The target was RNA-binding protein 25, a splicing factor, in a construct that may cover only one domain. Its site was a largely helical surface, a hydrophobic patch bordered by acidic side chains.

Target sequence: MGHHHHHHMKRKHIKSLIEKIPTAKPELFAYPLDWSIVDSILMERRIRPWINKKIIEYIGEEEATLVDFVCSKVMAHSSPQSILDDVAMVLDEEAEVFIVKMWRLLIYETEAKKIGLVK

The starting binder, a 90-residue minibinder: MERRFGSLRDLEERIIPARKRRRELIREIRLLRFGNDPDFLRRYLRRGGLPHVDPDAYYRRLRRLLRLLVFVEMVIDELEERLRRERLAQ

The predicted pose of the binder on its target:
């Protein structure tokens, strides 16, 4: 039974996973995201709450149409640049930071789910 | 993925709130710029004394509403186009 070491291994796996995620936009947007793991459960539990929180931080209020748009584009496997261009209509210069952070989150959550760190 | 993301039902369920939001934004912009709602004006003017209006806050809100309206109209246009294509695929 190896369960007693999970706390140490989990933290070490999380740290190594985060270090693997590209920080520069070109490499990040080219990352081979495992779309098979991006399902409605991951979106509703992890990604959508984060998106909603960020949109409130950027525009000062909830905006369900913007949140729904971003979520639908992720579920449709849209390129991160195309989503960035569209949300820039509302977010302007903050759109790039928002999409970059969202893509890092997607990579983290999908890779973490693949190795059993989440759910 | 076994579910049909973008199905007719899914698209119709998304377009209804987007159209509602467009109407709300148009109404909010009109009220902010022109104060054409008699009940709004009555409440706004009757609160005792002149309201303290921060001009920067007023223009920031108006700009945000206008940008949101342009964005919501783009969302509606995309949903209508996808509905058209999905109906042709049947």
């Amino acid at each position: 039974m190896g369960h007693h070491h999970h706390h140490h291994m989990k933290r070490k796996h999380i740290k190594s996973l985060i270090e693997k995620i590209p920080t520069a936009k070109p490499e990040l947007f080219a990352y081979p995201l495992d779309w098979s793991i991006v399902d409605s459960i991951l979106m509703e539990r992890r990604i959508r709450p984060w998106i909603n929180k960020k949109i409130i931080e950027y525009i000062g209020e909830e905006e369900a149409t913007l949140v729904d748009f971003v979520c639908s584009k992720v579920m449709a496997h849209s390129s991160p640049q195309s989503i960035l261009d569209d949300v820039a209509m509302v977010l302007d210069e903050e759109a790039e930071v928002f999409i970059v952070k969202m893509w890092r989150l997607l990579i983290y959550e999908t890779e973490a789910k693949k190795i059993g760190l989440v759910k | 993925m076994e579910r049909r993301f973008g199905s007719l039902r899914d698209l119709e369920e998304r377009i209804i709130p987007a159209r509602k939001r467009r109407r709300e934004l148009i109404r909010e912009i009109r009220l902010l710029r022109f104060g054409n709602d008699p009940d709004f004006l009555r409440r706004y003017l009757r609160r005792g004394g002149l309201p303290h209006v921060d001009p920067d806050a007023y223009y920031r809100r108006l700009r945000r509403l206008l940008r949101l309206l342009v964005f919501v109209e783009m969302v509606i246009d995309e949903l209508e186009e996808r509905l058209r294509r999905e109906r042709l695929a049947q």

The binder laid helix 3 across target L66, F69, M89 and V90, while arginines from helices 1 and 3 met target E61, E63, S72 and D92. All structures and binding effects here were computed, and experiments might show something different.

## Variant 1

M1D+R67Y was predicted to diminish binding. Binder R67 had lain against target D92 and formed a salt bridge with it, whereas tyrosine only brushed target M89 and V90. Position 1, in a loop, made no lasting contact either way, so the missing charge pair was the likelier cause.

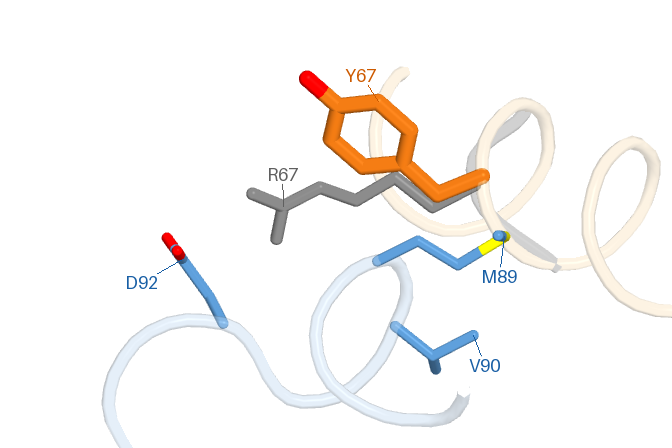
R67Y near target M89, V90 and D92, with the old side chain gray, the new one orange and target residues blue. Only one of the repeated predictions is pictured each time, with dashes for its possible hydrogen bonds; the text counts only contacts that most of the models share.

## Variant 2

With R14D+F71I, predicted affinity fell sharply, and no reliable complex emerged. Binder R14 in helix 1 had hydrogen-bonded to target S72, and F71 in helix 3 had nestled against target L66, F69, M89 and V90. Aspartate has less reach than arginine, and isoleucine probably could not fill the ring's space.

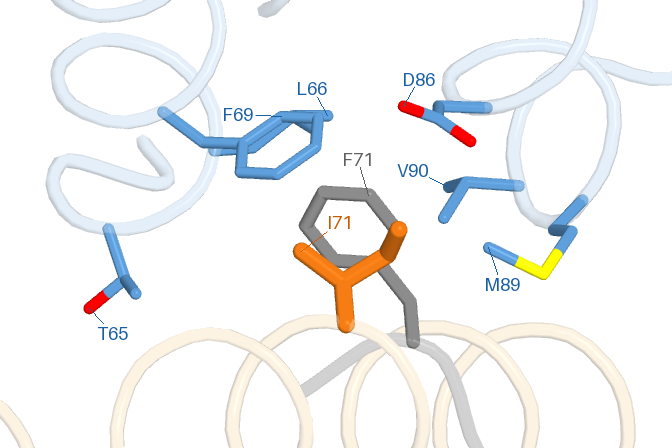
F71I among target T65, L66, F69, D86, M89 and V90.

## Variant 3

R21Q+F71E gave a large predicted loss, with the binder's placement uncertain. Glutamine could not reproduce the salt bridge from helix 1 to target E63, and glutamate at 71 would have put a charge into the hydrophobic patch. Either might have sufficed.

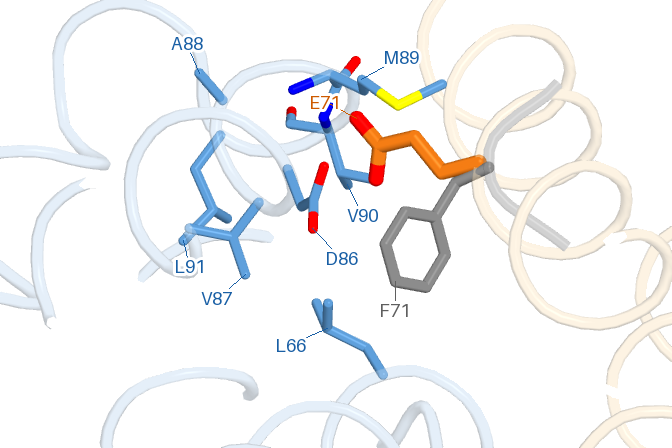
F71E, overlaid on the earlier pose, near target L66, D86, M89 and V90.

## Variant 4

R61E+L68I was predicted to be damaging. Reversing the charge at binder position 61 broke its salt bridge to target E61, and isoleucine at 68 kept leucine's contact with target E63 but not V90. Binder R21 and R64 took up target E61, apparently too little compensation, as R64 left target I59 and binder R63 released target D92.

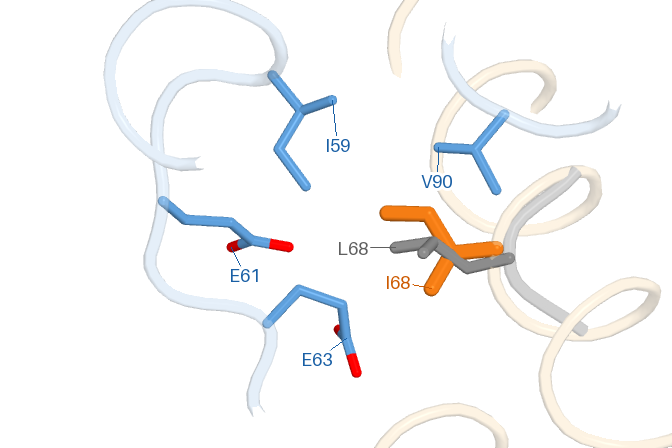
L68I beside target I59, E61, E63 and V90.

## Variant 5

R67K+M74Y was predicted to boost binding and became the incumbent. Lysine preserved the salt bridge to target D92. Tyrosine, also on helix 3, retained methionine's contacts with target F69, D86 and M89 and added a hydrogen bond to D86. A ring with a polar tip plausibly suited this partly greasy, partly acidic spot, though the swaps were not tested separately.

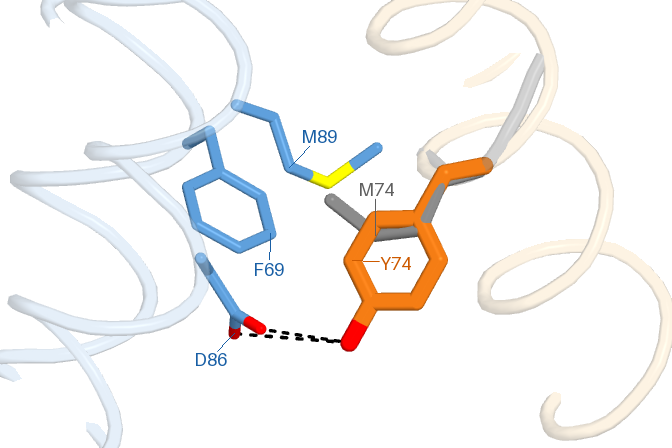
M74Y against target F69, D86 and M89.

## Variant 6

R21K+L68K was far less likely to bind, by the model, which found no convincing pose. Lysine at 21 kept the charge that had paired with target E63. At 68, however, it replaced a leucine resting against target E63 and V90, and partly burying a charge there may have been the greater cost.

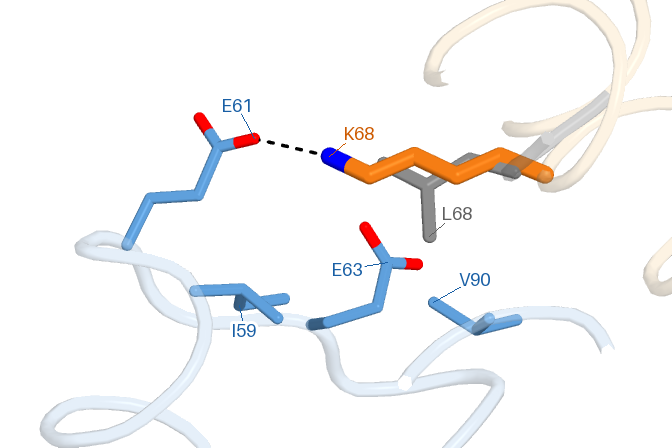
L68K near target I59, E61, E63 and V90.

## Variant 7

A18F+K67A brought a predicted loss. On helix 1, phenylalanine turned a glancing contact with target T65 into real packing, and binder R21 joined it, but alanine at 67 gave up the salt bridge to target D92. Binder R14, V72 and Y74 also lost touch with target S72, T65 and F69, respectively, suggesting that the interface had shifted.

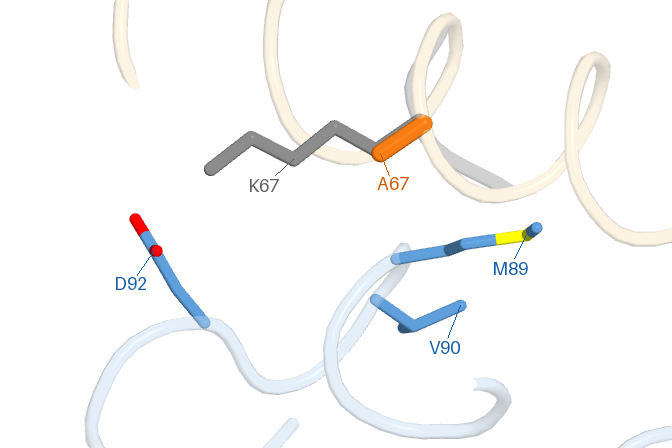
K67A near target M89, V90 and D92.

## Variant 8

Predicted affinity dropped steeply with R14T+R21L, and the binder could not be placed with confidence. The swaps removed the arginines that had bonded to target S72 and E63. Helix 3 was unchanged, so its contacts seemed insufficient without these long polar links from helix 1.

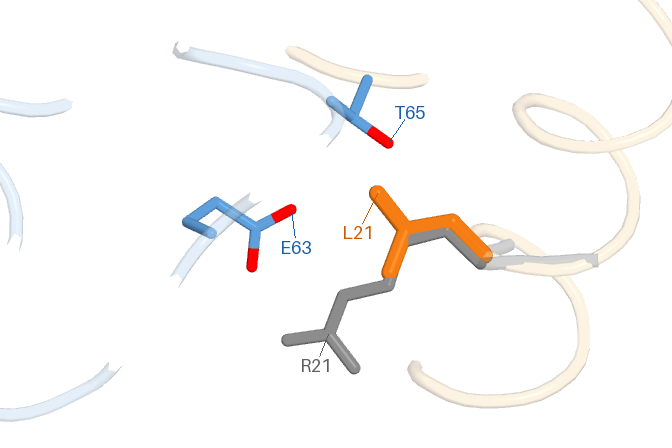
R21L, overlaid on the earlier pose, beside target E63 and T65.

## Variant 9

V70I+F71N was predicted to be severely damaging and yielded no dependable pose. Binder V70 had only grazed target M89, whereas F71 had covered target T65, L66, F69, M89 and V90. A small, polar asparagine in that hydrophobic setting was the stronger suspect.

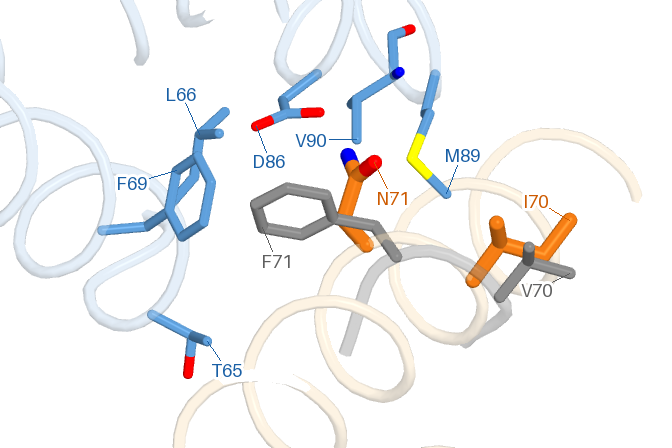
V70I+F71N, overlaid on the earlier pose, among target T65, L66, F69, D86, M89 and V90.

## Variant 10

R14E+F71N produced a large predicted loss, again without a trustworthy complex. Glutamate could not donate arginine's hydrogen bond to target S72, and asparagine offered the hydrophobic patch little to pack against. The recurrence pointed toward F71N, without isolating it.

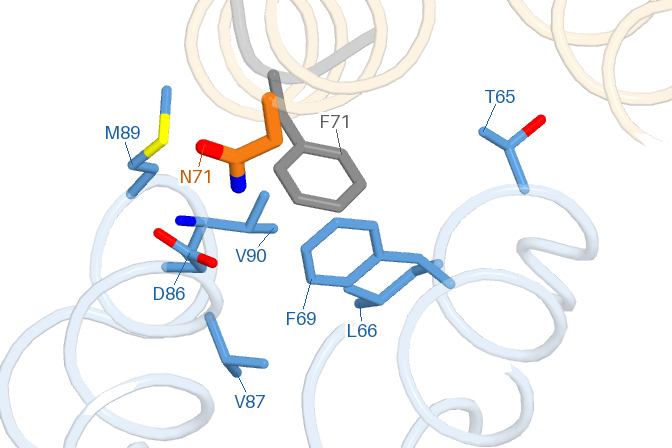
F71N, overlaid on the earlier pose, near target L66, F69, M89 and V90.

## Variant 11

R64K+V72Q lowered predicted affinity. Lysine stayed against target I59, adding a hydrogen bond to its backbone and a salt bridge to target E61. Glutamine traded valine's packing on target T65 for a hydrogen bond, and binder R21 reached T65 as V75 left it. The contacts did not readily explain the loss, though new polar bonds may not have repaid the cost of shedding water.

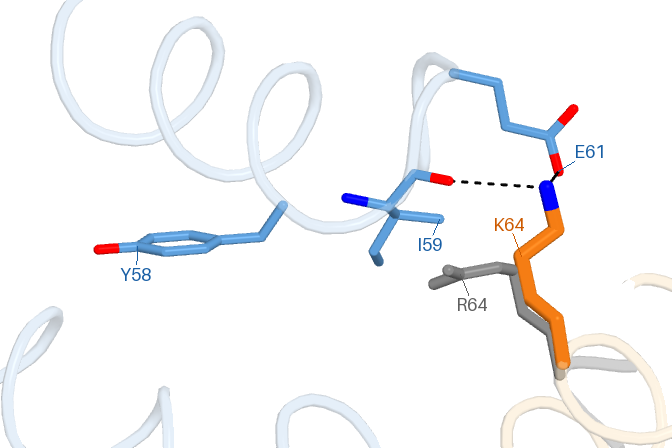
R64K beside target Y58, I59 and E61.

## Variant 12

R14L+Y74M was less likely to bind, by the model. Leucine made no lasting contact where arginine had bonded to target S72. Methionine still lay against target F69, D86 and M89 but lacked the hydrogen bond to D86. This fitted a role for the tyrosine hydroxyl, although either swap could have been responsible.

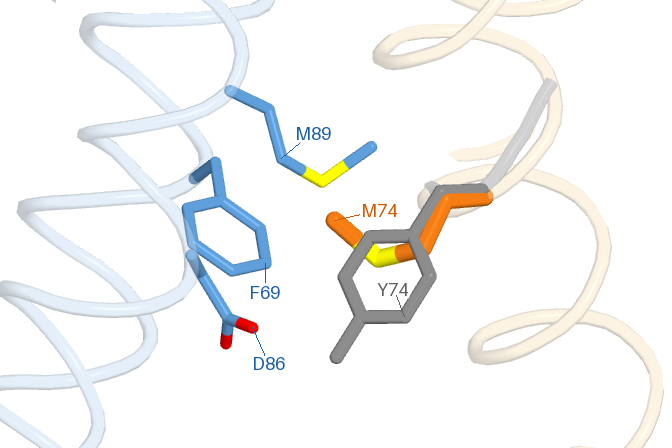
Y74M against target F69, D86 and M89.

## Variant 13

F5E+A18V was predicted to be tolerated, leaving binding about level, and the incumbent stayed. Binder F5, in a loop, had rested on target S72, M75 and A76, while glutamate held no contact. Valine at 18 skimmed target T65 as alanine had, and binder V75 slipped off T65. The loop's packing therefore looked dispensable.

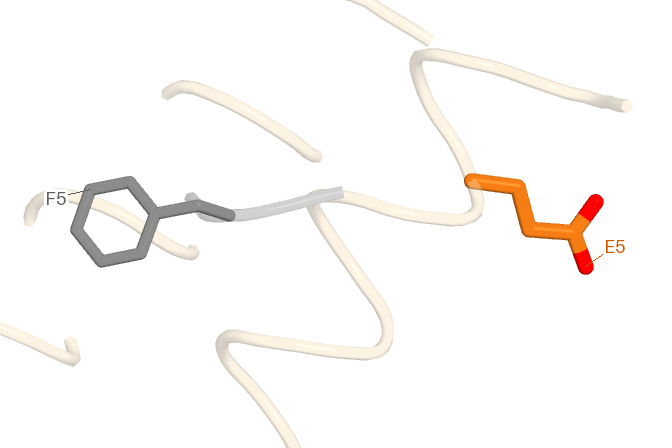
F5E, with the old binder overlaid on the new pose and no target residue close enough to draw.

## Variant 14

V72T+Y74I was predicted to diminish binding. Threonine, valine's polar counterpart, scarcely reached target T65. Isoleucine kept target M89 but lost F69 and D86, hydrogen bond included. Both swaps thinned the packing along helix 3, a likely reason for the decline.

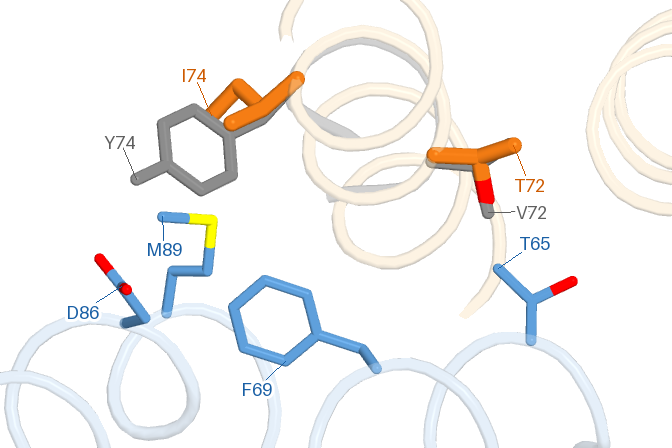
V72T+Y74I near target T65, F69, D86 and M89.

## Variant 15

With R21H+R64Q, predicted affinity fell a long way. Histidine touched and hydrogen-bonded to target E63, but the salt bridge was gone. Glutamine exchanged packing on target I59 for a bond to its backbone, and binder E28 came close to target E61, a like charge. Removing positive charge opposite this acidic edge probably hurt.

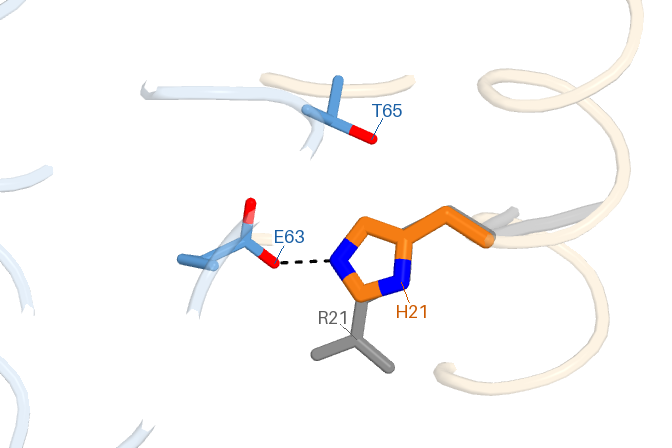
R21H beside target E63 and T65.

## Variant 16

F71Y+Y74M gave a large predicted loss and no well-defined pose. Reverting 74 removed the hydroxyl that had bonded to target D86, but the starting binder had docked with methionine there. Suspicion thus fell on 71, where even an added hydroxyl may have been too bulky or polar for the patch around target L66 and V90.

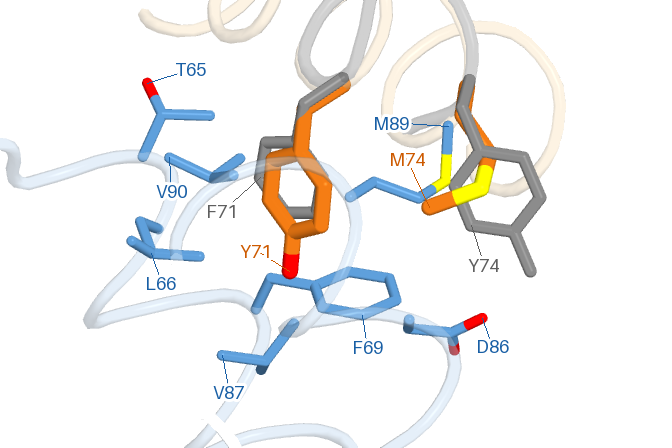
F71Y+Y74M among target T65, L66, F69, D86, M89 and V90.

## Variant 17

R64F+V75A was predicted to be advantageous and became the incumbent. Phenylalanine packed against target I59, as arginine had, but offered that aliphatic side chain a wholly nonpolar partner. Alanine kept valine's contact with target F69 and relinquished T65. Better hydrophobic matching or relief of crowding could have helped, but the contacts did not settle which swap mattered.

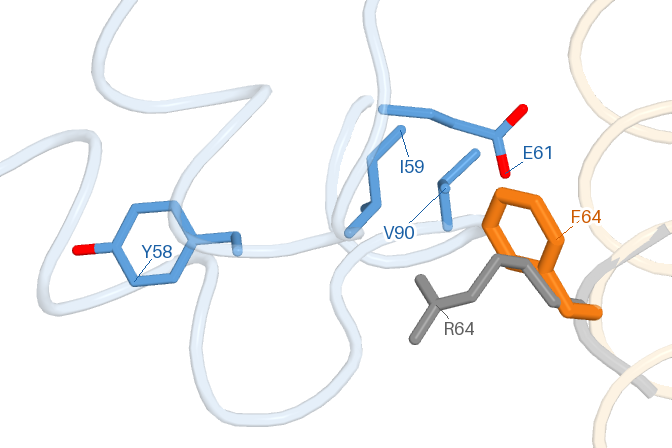
R64F near target Y58, I59, E61 and V90.

## The final design

Variant 17 was the best overall, carrying R64F+R67K+M74Y+V75A, with a confidently modelled interface and a large predicted gain over the start.

Final sequence: MERRFGSLRDLEERIIPARKRRRELIREIRLLRFGNDPDFLRRYLRRGGLPHVDPDAYYRRLRFLLKLLVFVEYAIDELEERLRRERLAQ

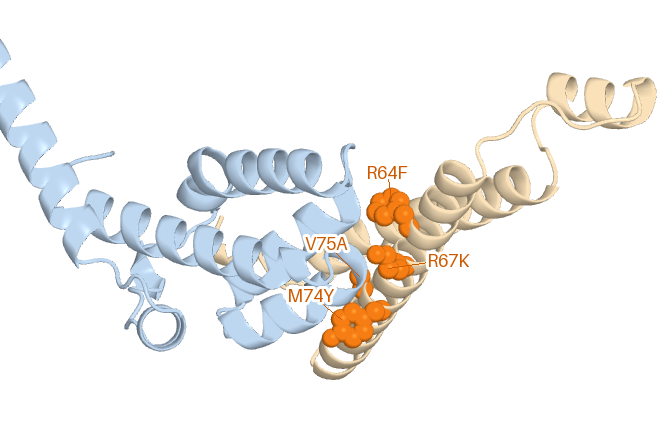
The final complex, target pale blue and binder pale orange, with side chains changed from the start as orange spheres.

## What this target wants

The predictions favored a hydrophobic center on helix 3, built around binder F71 against target L66, F69, M89 and V90. Beside it they favored leucine at 68, valine at 72, and a tyrosine at 74 able to both pack and bond to target D86. Phenylalanine at 64, facing target I59, was favored together with alanine at 75.

Around that center, they favored long, basic binder side chains: R21 for target E63, R61 for target E61, lysine or arginine at 67 for target D92, and R14 for a hydrogen bond to target S72. Binder E78 paired with target K73 but was never varied, while F5 appeared expendable.

Since swaps always came in pairs, individual assignments remained inferences. Even so, the predictions argued against replacing F71, stripping or reversing the positive charges facing the acidic rim, and trading the hydrophobic packing at 68 and 72 for polar groups.